# A minibinder loop in the aromatic pocket of a prolyl isomerase

A tryptophan, set among tyrosines and phenylalanines, lined the pocket at the centre of this site. The target was a bacterial peptidyl-prolyl cis-trans isomerase, an enzyme that speeds rotation about the peptide bond preceding proline, and the binder was a 64-residue minibinder. All structures and binding effects described here were predicted by computation, and none was measured.

Target sequence: MKPFLKHVCAAALLSLMAGAGIAADAVAPVDAKAMVTTASGLQYKDVKLGTGAVAKSGSKVNVHYTGWLQNPDGSTGKKFDSSRDRGQPFQFPLGGGQVIRGWDEGVQGMQVGGQRRLVIPAALGYGQRGAAGVIPPGATLIFDVELLGL

Starting binder: MSAEERLIRRIFEVGAEVGIEYYAWEKNEDGTFTLYPRPPFRPRTFTLDELRRELRELERRRAQ

In silico complex, binder last:
Amino acid sequence: MKPFLKHVCAAALLSLMAGAGIAADAVAPVDAKAMVTTASGLQYKDVKLGTGAVAKSGSKVNVHYTGWLQNPDGSTGKKFDSSRDRGQPFQFPLGGGQVIRGWDEGVQGMQVGGQRRLVIPAALGYGQRGAAGVIPPGATLIFDVELLGL
Amino acid sequence: MSAEERLIRRIFEVGAEVGIEYYAWEKNEDGTFTLYPRPPFRPRTFTLDELRRELRELERRRAQ
Repeated sequence: MKPFLKHVCAAALLSLMAGAGIAADAVAPVDAKAMVTTASGLQYKDVKLGTGAVAKSGSKVNVHYTGWLQNPDGSTGKKFDSSRDRGQPFQFPLGGGQVIRGWDEGVQGMQVGGQRRLVIPAALGYGQRGAAGVIPPGATLIFDVELLGL
Repeated sequence: MSAEERLIRRIFEVGAEVGIEYYAWEKNEDGTFTLYPRPPFRPRTFTLDELRRELRELERRRAQ
């Protein structure tokens, strides 16, 4: 007996995907825990995969979040905000340009019940201007986002 | 206080009621205004007419 995922070479995996792409992901070993870097420079990792509806542009999404500055060594630094500390979920129209670009991109594709960590370079955050008293110039931001609903 | 400053102060007051906490603003060289909200909202630049429309939109959100 041969488990198809563990015993195939890369060529066999490509072969499996020739038919229908995503349909072969019953063989896809990828848990959403790996850090992904997108073309924009956004990095994200699904800490917990949701099982509900998928957030997409135009959705009115409800989240809990916590935000930190990233230290120069890449570690999580000072917390600057959390909806959990206020006890009130945060709602916004996804893709509407009301939040920083890293959020409008980074929340895409989350499923309800999911939790995602975002690492947002300044170009997708507050740039060189920052947000006075909160975000220094050029800061990289770390967010944990839980998608509560659509 | 100028009319523009009164308008922006009202935007700050109503914004806070709907969860948008502004902390600063500036008037740009072209006569537009940039308002600075706390994260995760992004800074936005408005003409004077756009500020008036933004206030009306915030007031609608507050009423829901």

In the starting model, a binder loop running from P39 to P43 lay across the pocket, with P40 against that tryptophan, target W103. Alongside, two binder strands met a target loop: binder E26 formed a salt bridge with target R129, binder Y36 hydrogen-bonded to the same arginine, and binder Y23 hydrogen-bonded to the backbone of target A132. Each trial was made from, and compared with, the best design so far, called the current lead.

## The loop across the pocket

Trial 1 made the binder change P40->F, and predicted binding was greatly reduced. The proline had rested against target Y65, F90 and W103, while its backbone hydrogen-bonded to target Y126 and to the backbone of I100. The variant could not be placed reliably on the target. A phenyl ring suited the aromatic lining in character, so the trouble probably lay in its shape or in the loss of proline's backbone constraint.

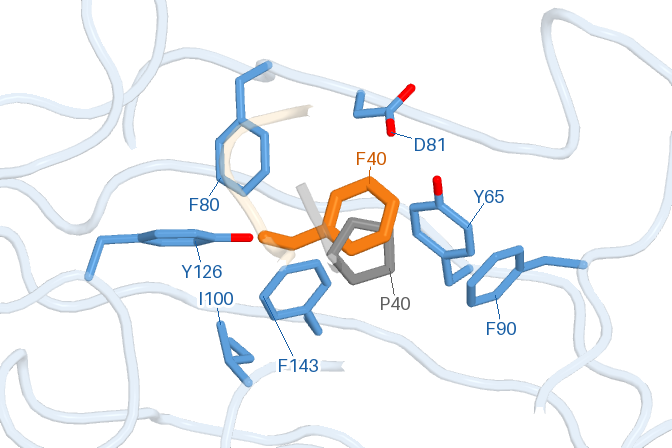
Binder P40->F, laid onto the earlier design's pose near target Y65, F90 and Y126, with the old side chain gray, the new one orange and target residues blue. Throughout, dashed lines are the polar contacts of just the one model drawn; only those that persist from model to model count as bonds in the text.

In trial 2, P40->T scored far below the current lead. Threonine is close to proline in size, yet no dependable bound arrangement emerged. Excess bulk therefore seemed an incomplete explanation at this position. Threonine also freed the backbone and brought a hydroxyl to a spot where a nonpolar ring had been.

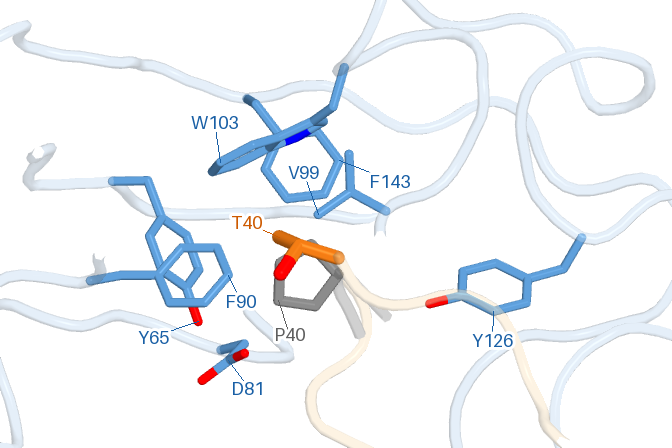
Binder P40->T with target Y65, F90, W103 and Y126.

P40->G, in trial 3, was predicted to be severely damaging. Glycine left no side chain to meet target Y65, F90 and W103, and the binder's position became uncertain. Exchanging the most constrained residue for the most flexible may also have cost the loop its shape.

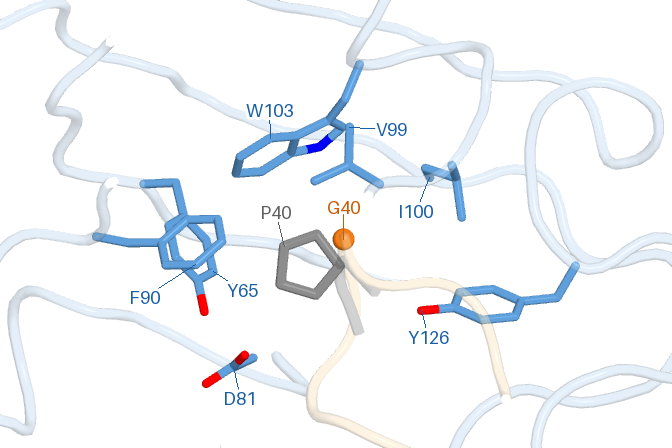
Binder P40->G beside target Y65, V99, I100 and W103.

Trial 4 introduced R42->P further along the loop, and the variant was predicted to bind more weakly. Binder R42 had lain along target G97, V99 and I100, with a hydrogen bond to the G97 backbone and a main-chain hydrogen bond to Q98. No trustworthy model of the new contacts was obtained. Proline has neither a backbone NH nor a long side chain, so it plausibly disturbed this pairing of the two chains.

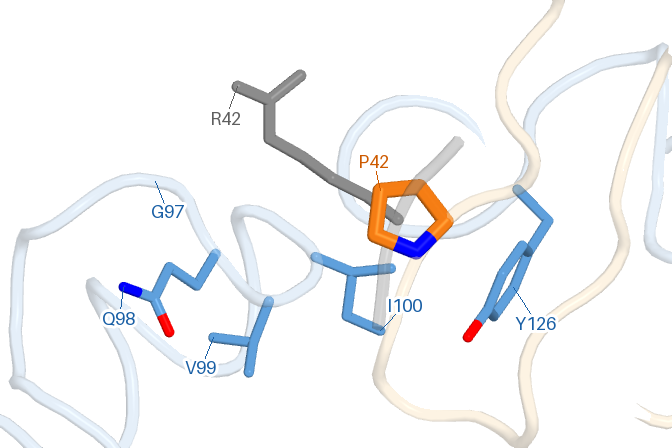
Binder R42->P alongside target G97, Q98, V99 and I100.

With P40->E/F41->V in trial 5, predicted binding was sharply reduced. Binder F41 had touched target F90 and Q98, and its backbone had hydrogen-bonded to Y126. The variant had no well-defined placement. A carboxylate would be costly to bury among aromatic rings, and the earlier trials suggested that losing P40 was enough, but the effect of the valine could not be separated.

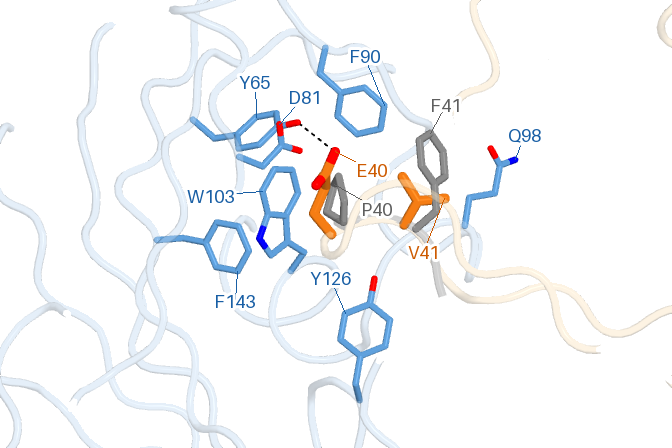
Binder P40->E/F41->V near target Y65, F90, Q98 and W103.

Trial 6, P39->D, scored below the current lead, which was still the starting design. Binder P39 had occupied a hydrophobic patch formed by target F80, Y126, V134 and I135. The aspartate's contacts could not be established, but a short, charged side chain was probably a poor match for that surface.

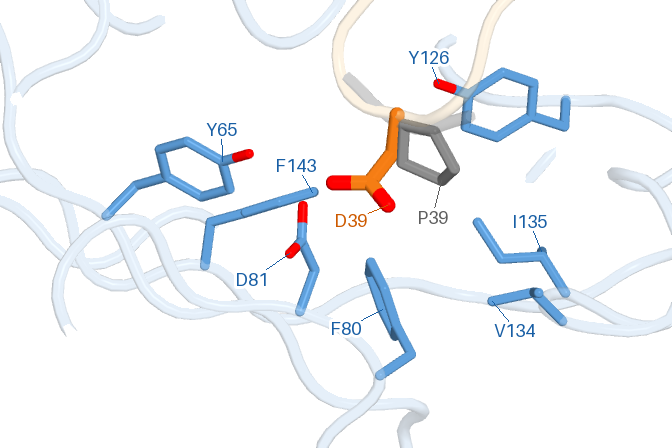
Binder P39->D with target F80, Y126, V134 and I135.

## The first helix and the second strand

G15->A, in the binder's first helix, was predicted to be advantageous in trial 7. Neither residue made a lasting contact with the target, although binder R38 in the loop newly touched target R86. Alanine favors a helix more than glycine does, so a steadier fold was a possible cause; the contacts offered no direct explanation. This variant became the current lead.

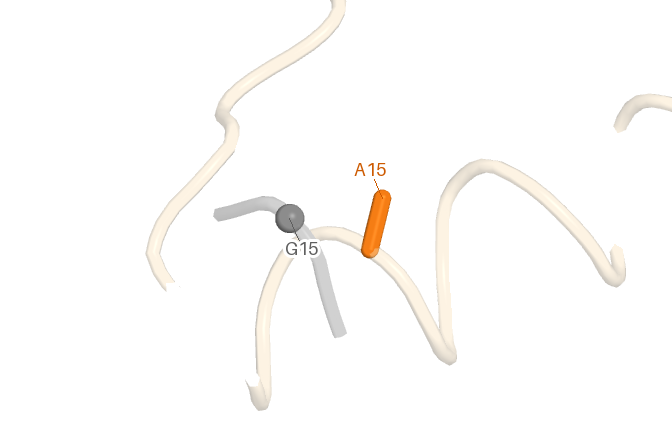
Binder G15->A, with no target residue close enough to be drawn.

Trial 8 placed Y36->L on the second strand and left predicted binding essentially unchanged. In the current lead the tyrosine covered target R129, A131 and A132, whereas leucine reached only R129. Elsewhere, binder Y23 traded target V134 for A131, and binder R42 gained contact with target G97. Binder N28 lost a hydrogen bond to target R129, and binder R38 no longer rested on target D81. The aromatic ring appeared dispensable, but without a gain the change was not kept.

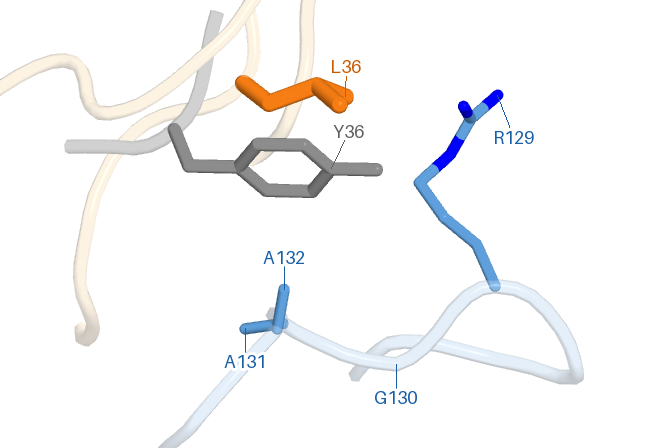
Binder Y36->L beside target R129, G130, A131 and A132.

## The pocket and its hydrophobic flanks

Trial 9 combined P39->I/E59->R, and the design was predicted to bind more tightly. Binder I39 kept the backbone hydrogen bond to target Y65 and the contacts with F80, Y126 and V134, and in this model it reached F143 in place of I135. Binder F41 gained contact with target V99, while binder R38 lost its packing and salt bridge with target D81. Position 59, in the second helix, had no persistent target contact before or after. A branched hydrocarbon may have filled the hydrophobic patch better, but neither change was tested alone. Both were carried forward.

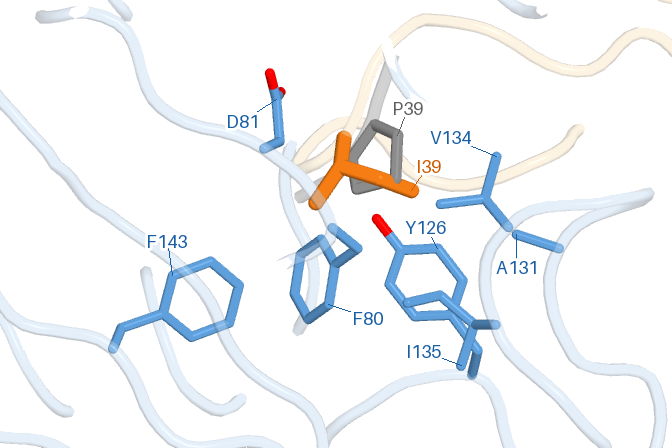
Binder P39->I, with the old binder laid onto the new pose, near target F80, Y126, V134 and F143.

Predicted binding was improved by F41->M in trial 10. Phenylalanine had contacted target F90, Q98 and V99, while methionine retained only F90, along with the backbone hydrogen bond to Y126. That loss of contacts did not explain the gain. The flexible side chain may have settled against F90 with less strain on the loop. M41 joined the current lead.

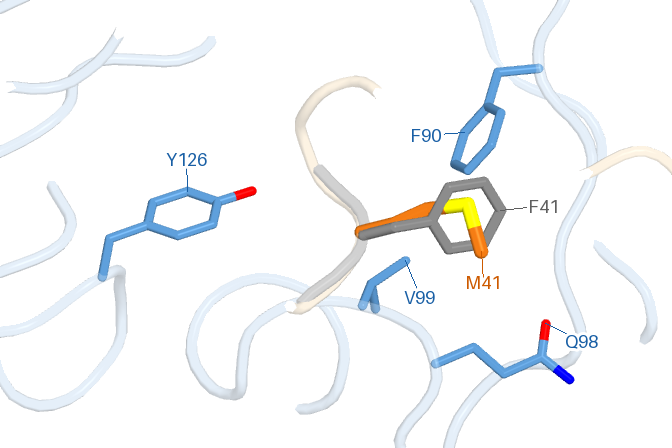
Binder F41->M with target F90, Q98, V99 and Y126.

Trial 11 tested P40->L, which scored far below the current lead. By then the proline touched target V99 as well as Y65, F90 and W103, and the leucine variant gave no reliable complex. Leucine is aliphatic like proline, so hydrophobicity alone apparently could not stand in for the compact ring.

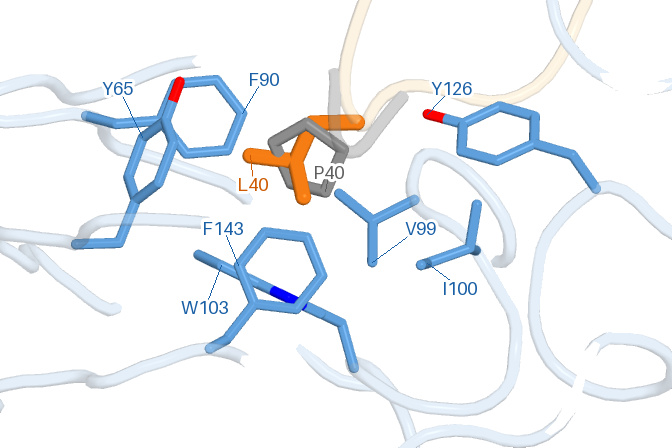
Binder P40->L among target Y65, F90, V99 and W103.

## The first strand and the ends of the loop

In trial 12, A24->G on the first strand was predicted to be damaging. Alanine had only grazed target A132, and glycine made no consistent contact. So faint an interaction seemed unlikely to account for the result. More plausibly, glycine loosened the strand that carried binder Y23 and E26. A24 was retained.

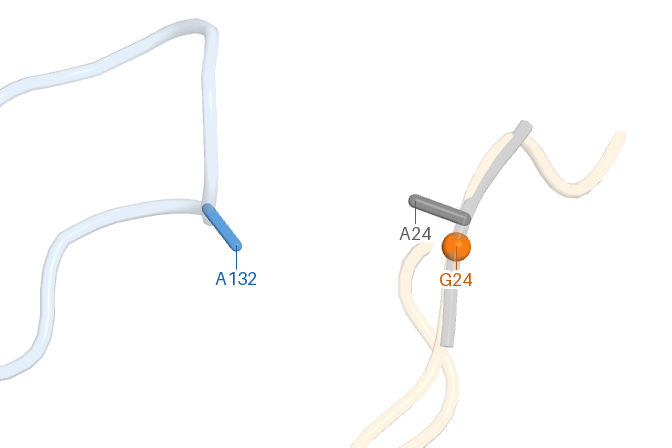
Binder A24->G next to target A132.

The paired loop changes of trial 13, R38->Q/R42->T, were predicted to be tolerated, with no clear gain. Binder R38 had leaned on target R86, putting two positive charges close together, whereas Q38 merely brushed target F90. Binder T42 gave up the arginine's packing against target G97, V99 and I100, but kept the hydrogen bonds to the Q98 and V99 backbones and added one to that of I100. Binder I39 lost a contact with target I135 that was present in the current lead.

Relief of repulsion and the extra hydrogen bond may have offset the lost packing, or each change may have mattered little. Unlike proline in trial 4, threonine preserved a backbone NH. Neither change was adopted.

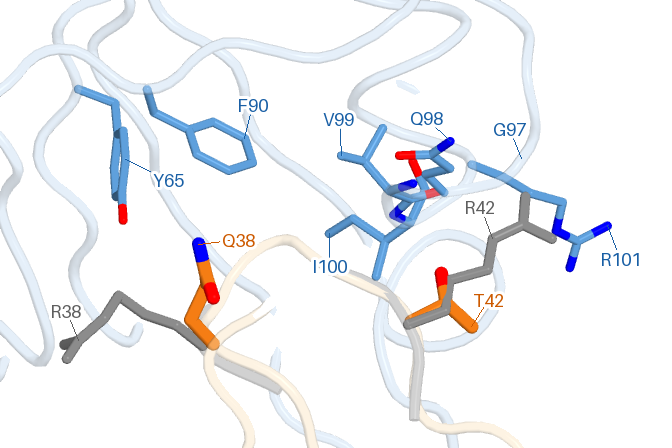
Binder R38->Q/R42->T near target F90, G97, Q98, V99 and I100.

## The centre of the pocket

P40->K greatly reduced predicted binding in trial 14. Lysine was modelled inside the pocket, where it kept the backbone hydrogen bonds to target I100 and Y126, touched Y65, F90, W103 and F143, and hydrogen-bonded to Y65. Its charge, however, sat in aromatic surroundings and near the like charge of target R86. Binder I39 lost its hydrogen bond to target Y65 and its contact with F143, and binder Y36 stopped packing against target R129, although binder R42 gained a hydrogen bond to the target G97 backbone. The new contacts apparently could not repay a poorly placed charge and the loss of the ring.

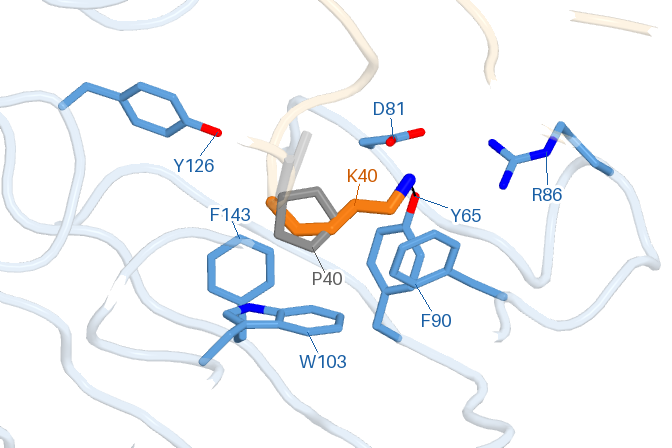
Binder P40->K with target Y65, R86, F90, W103 and F143.

The trial 15 variant, P40->R, was predicted to bind much more weakly. No credible bound arrangement replaced the proline's fit against target Y65, F90, V99 and W103. Arginine probably shared lysine's difficulties, but what united all the substitutions here, small or large, polar or nonpolar, was the missing ring. P40 stayed.

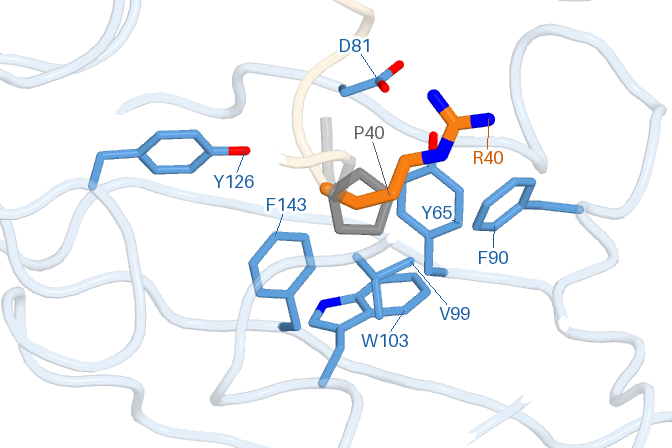
Binder P40->R near target Y65, D81, F90 and W103.

## The strands beside target R129

Trial 16 put T34->W on the second strand, and it scored about level with the current lead. Both side chains lay against target R129, and the larger one found no additional partner. Meanwhile, packing was lost between binder Y36 and target R129 and between binder P40 and target V99. An indole can stack favorably on arginine, but no net benefit appeared, and T34 remained.

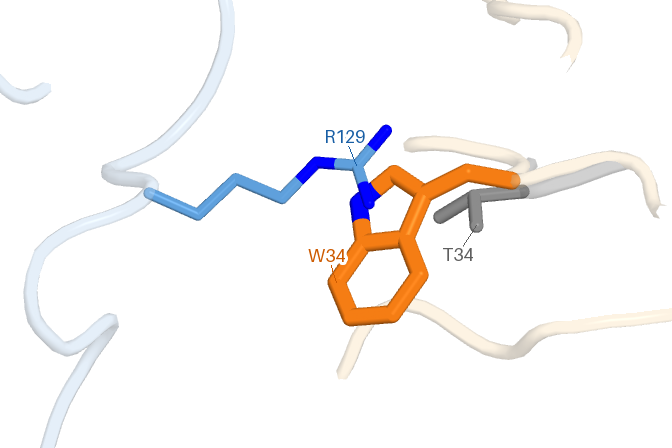
Binder T34->W beside target R129, with the old binder laid onto the new pose.

After N28->Q on the first strand in trial 17, predicted binding was about the same. Asparagine had made glancing contact with target R129, and glutamine had no stable target partner. R129 also lost its salt bridge with binder E26, its contact with T34 and its hydrogen bond with Y36. That these went at no evident cost suggested that the network contributed little, perhaps because water competes well for polar groups at an interface edge. The change was not kept.

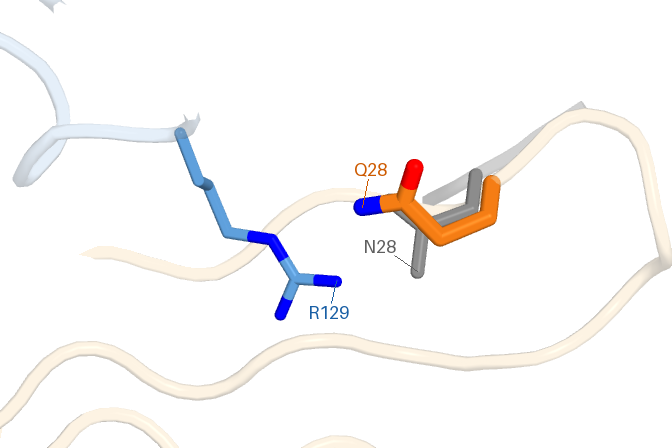
Binder N28->Q with target R129.

## The whole interface

The best design was the one from trial 10. It carried G15->A/P39->I/F41->M/E59->R, scored far above the starting binder, and had a confidently predicted interface.

Final binder: MSAEERLIRRIFEVAAEVGIEYYAWEKNEDGTFTLYPRIPMRPRTFTLDELRRELRELRRRRAQ

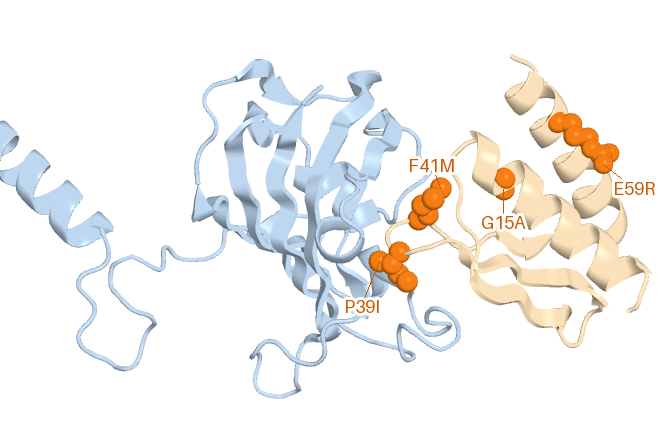
The whole final complex, with the target pale blue, the binder pale orange and the side chains that differ from the start as orange spheres.

Above all, the predictions favored a proline at binder position 40, seated among target Y65, F90, V99 and W103, with its backbone hydrogen-bonded to I100 and Y126. They favored nonpolar neighbors on both sides: methionine over phenylalanine at 41, against target F90, and a hydrophobic residue at 39 for the patch around target F80, Y126 and V134. Isoleucine served there, although its gain was seen only together with R59. Binder position 42 appeared to need a backbone able to pair with target Q98, which arginine supplied, as did threonine in the company of Q38.

Behind the loop, the predictions preferred alanine to glycine at binder positions 15 and 24, probably for the sake of the fold. Binder positions 28, 34 and 36, facing target R129, each accepted the one substitution tried, without benefit. The changes to avoid, by these predictions, were aspartate at 39, proline at 42, glycine at those supporting helix and strand positions and, most of all, replacement of the central proline.